The target was a DUF1905 domain-containing protein from Acidobacteriaceae.

Target sequence: MKQEFKAVLVAKGPKGAWTYLSAPFDVQEVFGSKARVAVAGTINGFPFRNSLMPEGDGTHSMMVSKKLLAGAKAQAGDIVTVSLDRDEEERPVTVPEELQIALKKHSHAAALFATLTPSQKSEYADWVSSAKQAATQASRSAKAIEMLAAGKKHVR

Starting minibinder sequence: SRWDEIKELLREIRGELRRKRGHGSRAEIIRDNYEILREIFDNSDEEEEVADFLIRHLKYLRDELRQ

Every structure and binding outcome described here came from computation, and nothing was measured experimentally.

The first mutant, Lys20→Arg in the binder's helix 1, left predicted affinity essentially unchanged. The starting design had no reliable placement on the target, and the new arginine, which kept the positive charge, found no consistent partner. The starting sequence remained the baseline.

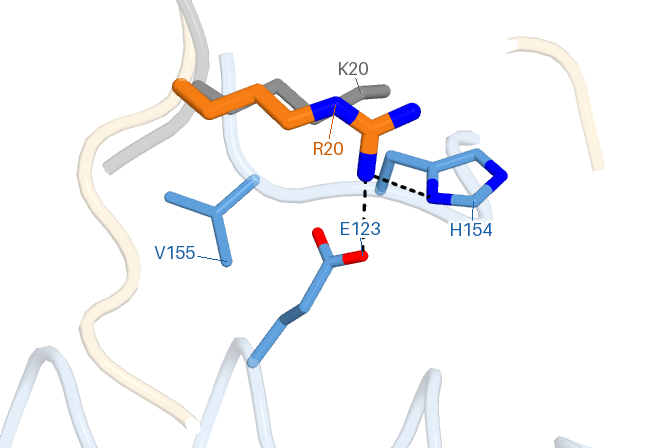
Lys20→Arg near target Glu123, His154 and Val155, with the old binder overlaid on the new pose, the old side chain gray, the new one orange and target residues blue. Each close-up shows one of several predicted models, with close polar atoms joined by dashes; the text follows the consensus of the predictions, so the two can differ.

Ser44→Ala, in the loop between helices 2 and 3, also made no clear difference in silico. The binder could not be placed confidently with or without this hydroxyl, and the substitution was dropped.

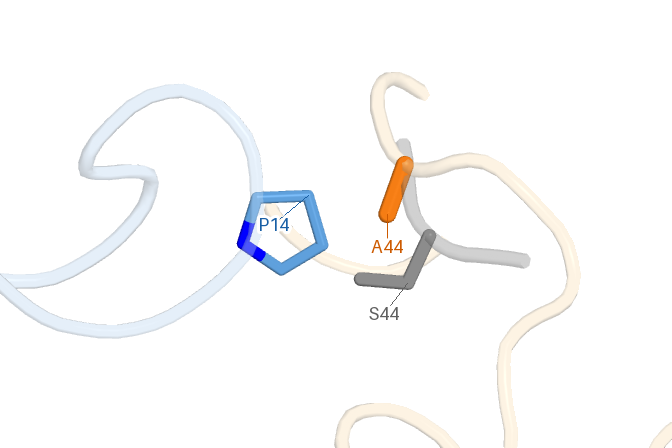
Ser44→Ala, shown with target Pro14.

Ile36→Leu in helix 2 was predicted to bind about as well as the baseline. The leucine rested against target Met63 and Ser65, but moving the branch point of this hydrophobic side chain brought no overall gain, so isoleucine stayed.

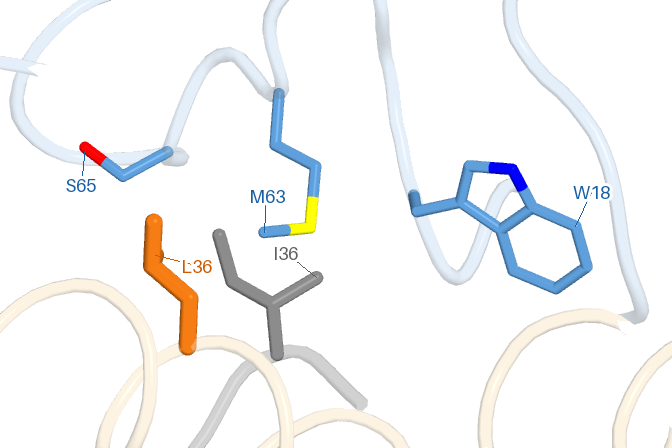
Ile36→Leu, shown with target Trp18, Met63 and Ser65.

Asn33→Thr + Glu64→Lys underperformed in silico and was discarded. The pair shortened a polar side chain in helix 2 and reversed a charge in helix 3. With neither design convincingly docked, no contact could explain the decline or tie it to one substitution.

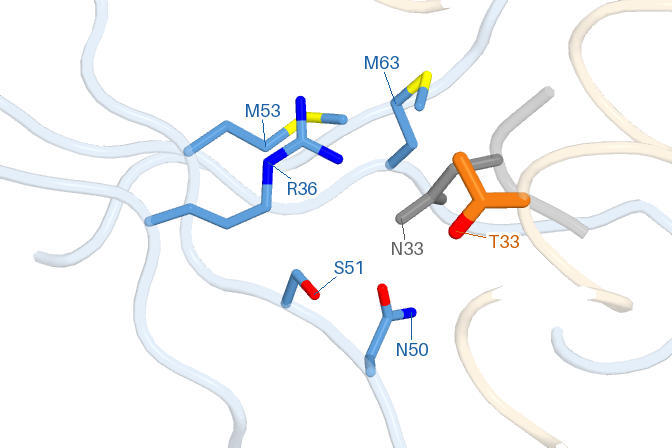
Asn33→Thr, shown with target Arg36, Asn50, Ser51, Met53 and Met63.

Arg26→Asp in helix 2 was expected to enhance affinity, and it became the baseline. The binder now adopted a defined pose, with Asp26 forming a salt bridge to target Arg36. The original arginine would probably have been repelled there, so the charge reversal may have both removed an obstacle and supplied an anchor.

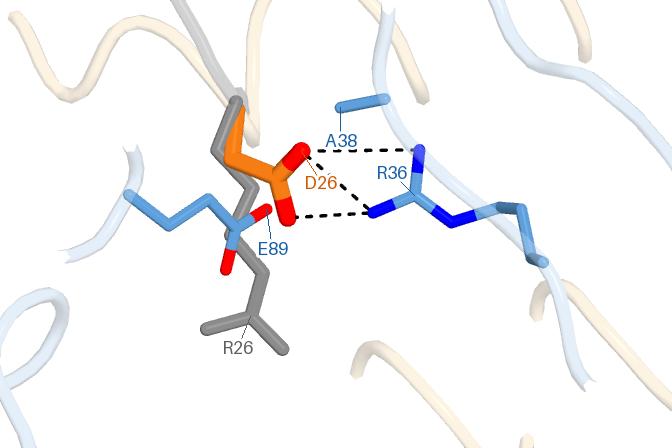
Arg26→Asp with target Arg36, Ala38 and Glu89, the old binder overlaid on the new pose.

With Glu64→Asp in helix 3, predicted affinity rose again, and the substitution was kept. Both acids lay against target Arg36 and formed a salt bridge with it. Elsewhere, binder Lys20 lost its salt bridge to target Glu123, and binder Tyr60 lost contact with target Met53. The shorter aspartate may have held the arginine with less conformational freedom, though the contacts alone did not account for the gain.

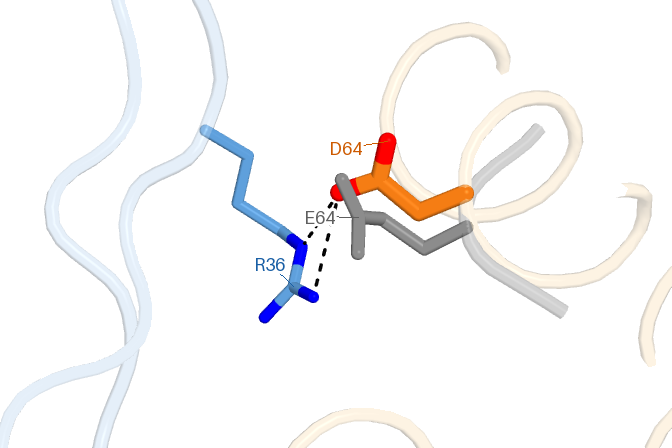
Glu64→Asp, shown with target Arg36.

Leu37→Gln + Glu39→Tyr, both in helix 2, was predicted to bind far worse and was set aside. In the baseline, Leu37 had packed against target Met63 and Glu39 had paired with target Lys66, whereas the mutant had no dependable pose. Putting a polar amide against methionine and removing lysine's counter-charge were both plausible costs, but their shares could not be separated.

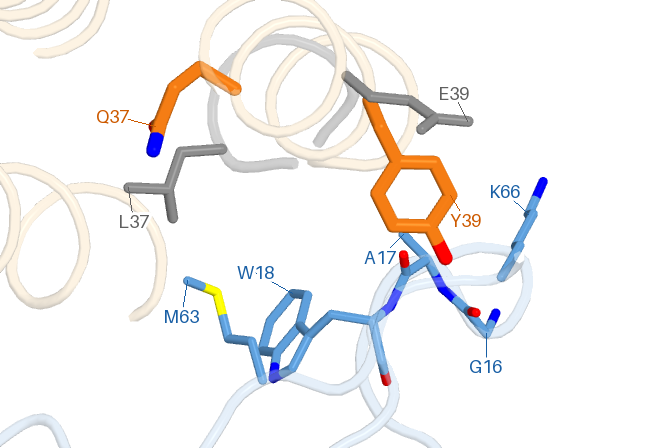
Leu37→Gln + Glu39→Tyr with target Gly16, Ala17, Trp18, Met63 and Lys66, the mutant overlaid on the baseline pose.

Glu49→Pro + Tyr60→Val, both in helix 3, outperformed the baseline in silico and replaced it. Glu49 had formed a salt bridge with target Lys12, while the proline made no lasting contact. Tyr60 had leaned on target Ala35 and Pro54, and the smaller valine touched Arg36, Met53 and Pro54. Valine may have fitted this patch more snugly, and proline is often tolerated at the start of a helix, but neither was tested alone.

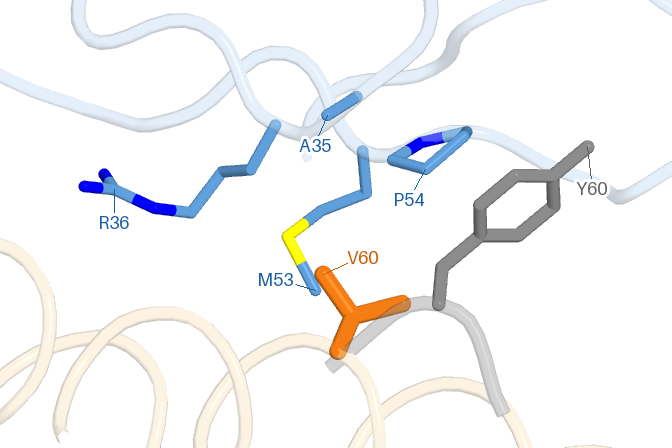
Tyr60→Val, shown with target Ala35, Arg36, Met53 and Pro54.

Predicted affinity held steady with Glu47→Gln, in the loop before helix 3. Neither the acid nor the amide engaged the target consistently, which suggested that this charge mattered little. Glu47 was retained.

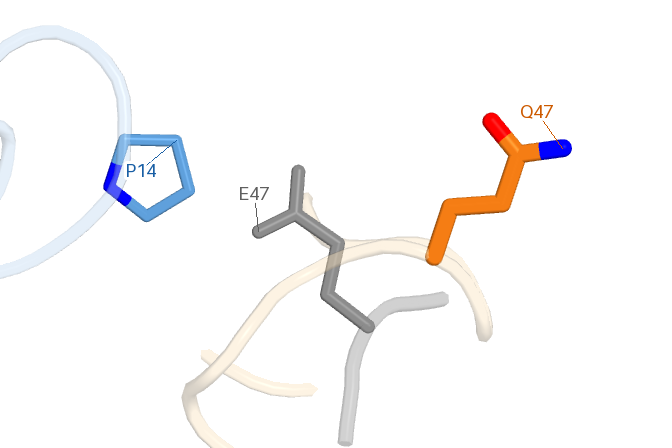
Glu47→Gln, shown with target Pro14.

Asn33→Ser + Phe53→Tyr was expected to reduce affinity sharply and was not kept. Asn33 in helix 2 had hydrogen-bonded to target Asn50 and Ser51 and touched Met63, while Phe53 in helix 3 had packed against target Trp18. The mutant could no longer be docked reliably. Serine may have been too short to preserve the hydrogen bonds, or the tyrosine hydroxyl may have been unwelcome in a nonpolar contact.

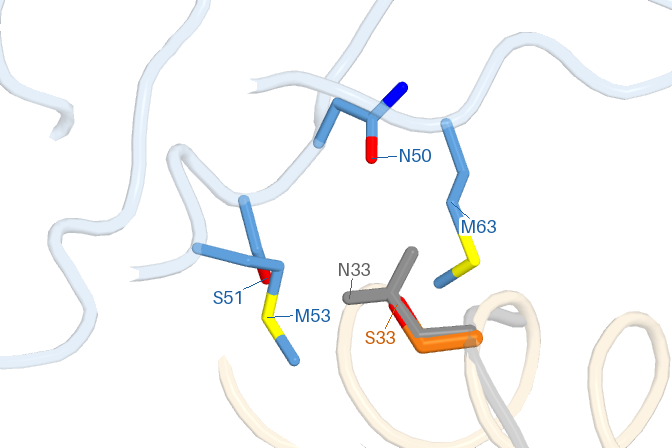
Asn33→Ser with target Asn50, Ser51, Met53 and Met63, the mutant overlaid on the baseline pose.

Ile29→Ser in helix 2 underperformed in silico by a wide margin and was rejected. Isoleucine had packed against target Arg49 and Asn50. Serine still touched Asn50 and gained a hydrogen bond to target Arg36, but the Arg49 contact disappeared and the binder shifted. Nonpolar bulk, which can cover the aliphatic stem of an arginine, seemed to be worth much more here than the new hydrogen bond.

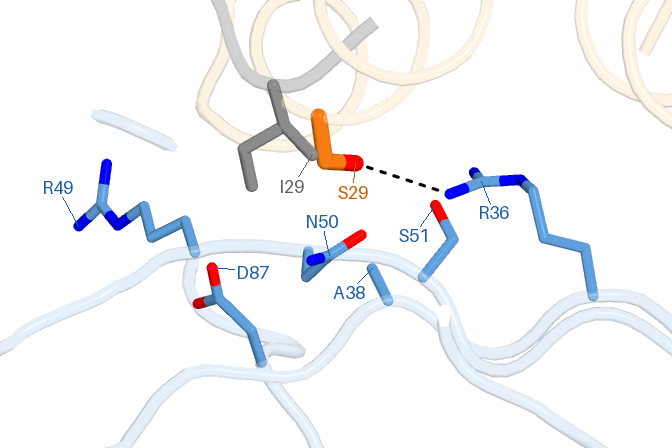
Ile29→Ser, shown with target Arg36, Ala38, Arg49, Asn50, Ser51 and Asp87.

Phe53→Leu in helix 3 performed on a par with the baseline in silico. Leucine preserved the packing against target Trp18, while binder Ile40 gained contact with target Ala17 and binder His57 with Trp18. An aromatic ring therefore appeared unnecessary so long as the side chain stayed hydrophobic. The baseline kept Phe53.

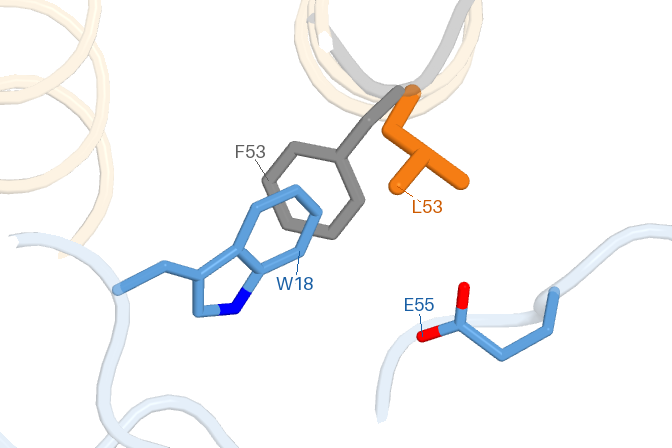
Phe53→Leu with target Trp18 and Glu55, the old binder overlaid on the new pose.

Glu28→Gln in helix 2 had little effect on predicted affinity and was not adopted. Neither side chain made a stable target contact. Nearby, binder Ser25 gained a hydrogen bond to target Glu89, but binder Asp26 came up against the like-charged target Glu90, and these changes may have offset each other.

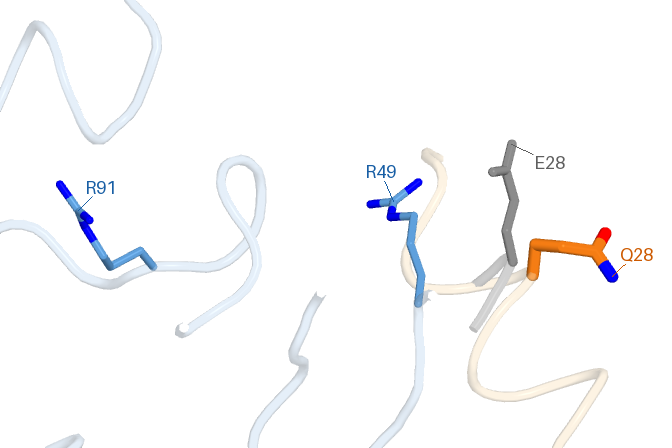
Glu28→Gln, shown with target Arg49 and Arg91.

Arg56→Tyr in helix 3 was predicted to bind neither better nor worse. Arginine had lain along target Glu55 and formed a salt bridge with it. Tyrosine instead packed against Pro54 and Glu55 and hydrogen-bonded to the target backbone at Pro54 and Gly56, while binder Val60 lost touch with target Arg36. The two ways of engaging this surface looked roughly equivalent, and Arg56 stayed.

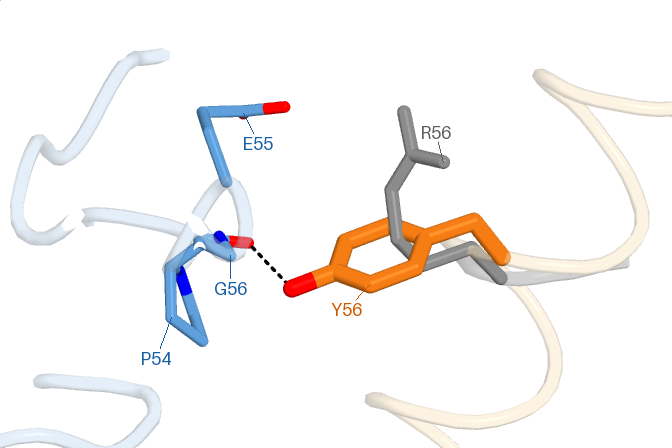
Arg56→Tyr, shown with target Pro54, Glu55 and Gly56.

Predicted affinity fell steeply with Leu37→Met + Glu47→Asp, which was discarded. Leu37 had packed against target Met63, Glu47 had lacked a regular partner, and the mutant had no trustworthy pose. Since position 47 had tolerated glutamine, suspicion fell mainly on the loss of leucine's branched shape. Aspartate could nevertheless have disturbed the loop in a way glutamine did not.

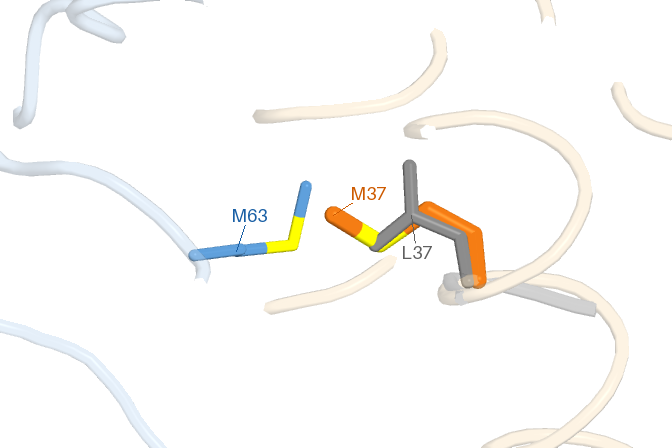
Leu37→Met with target Met63, the mutant overlaid on the baseline pose.

Pro49→Glu + His57→Asn, both in helix 3, was predicted to bind better and became the baseline. Where proline had made no steady contact, the restored glutamate hydrogen-bonded to the backbone of target Gly13. Asn57 kept histidine's packing against target Met53 but gave up its hydrogen bond to Glu55.

The interface also rearranged more widely. Binder Glu47 met target Pro14 and binder Phe53 reached target Met63, while binder Ile36, Glu39 and Val60 lost their respective links to target Met63, Lys66 and Arg36. Helix 3 may have settled into a better position, although neither substitution could be credited alone.

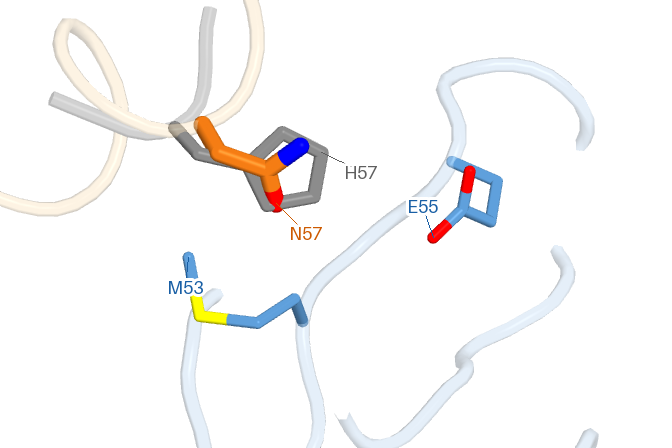
His57→Asn, shown with target Met53 and Glu55.

Gly24→Ala + Glu39→Asp left predicted affinity about level and was not carried forward. In the loop before helix 2, alanine just grazed target Arg91, where glycine had had no regular partner. Glu39 had only brushed target Lys66, so shortening it probably cost little. Binder Glu28 gained a salt bridge to target Arg49, with no net benefit.

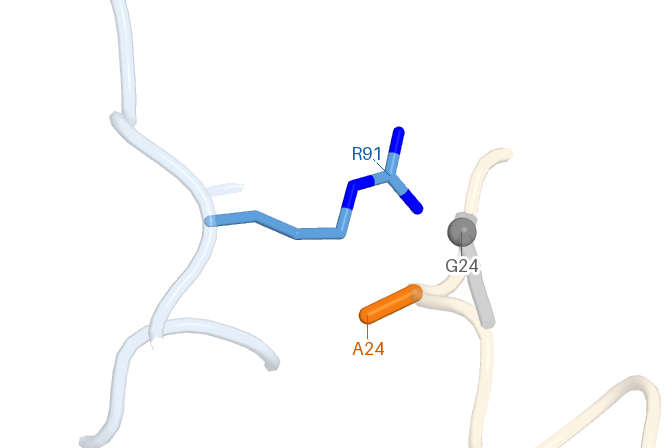
Gly24→Ala, shown with target Arg91.

The best design was the baseline established by Pro49→Glu + His57→Asn. It differed from the start by Arg26→Asp + His57→Asn + Tyr60→Val + Glu64→Asp, as position 49 had returned to glutamate. It far outperformed the starting design in silico and had a confidently predicted interface.

Final minibinder sequence: SRWDEIKELLREIRGELRRKRGHGSDAEIIRDNYEILREIFDNSDEEEEVADFLIRNLKVLRDDLRQ

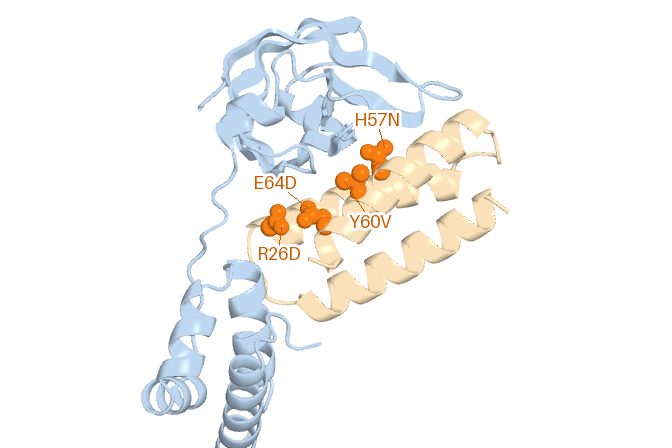
The whole final complex, with the target pale blue, the binder pale orange and side chains that differ from the start as orange spheres.

Overall, the predictions favored a binder that presented helices 2 and 3 to the target's strands and adjoining loops, with acids flanking target Arg36. Aspartate was preferred at binder positions 26 and 64, each supported by a single substitution. Binder position 29 called for nonpolar bulk against target Arg49 and Asn50, and Asn33 supplied hydrogen bonds to target Asn50 and Ser51.

The modelled hydrophobic contacts placed binder Leu37 on target Met63, Ile40 and Phe53 on target Trp18, and Val50 on target Pro14, with Val60 and Leu61 joining the compact Asn57 around target Met53. There was latitude for leucine at binder position 53 and tyrosine at 56, and the charges at 28 and 47 appeared dispensable.

The clearest things to avoid were arginine at binder position 26 and a small polar residue at 29. Every mutant that replaced Asn33 or Leu37 was also predicted to bind worse, so keeping both was the safer choice, although each was only ever changed alongside another residue.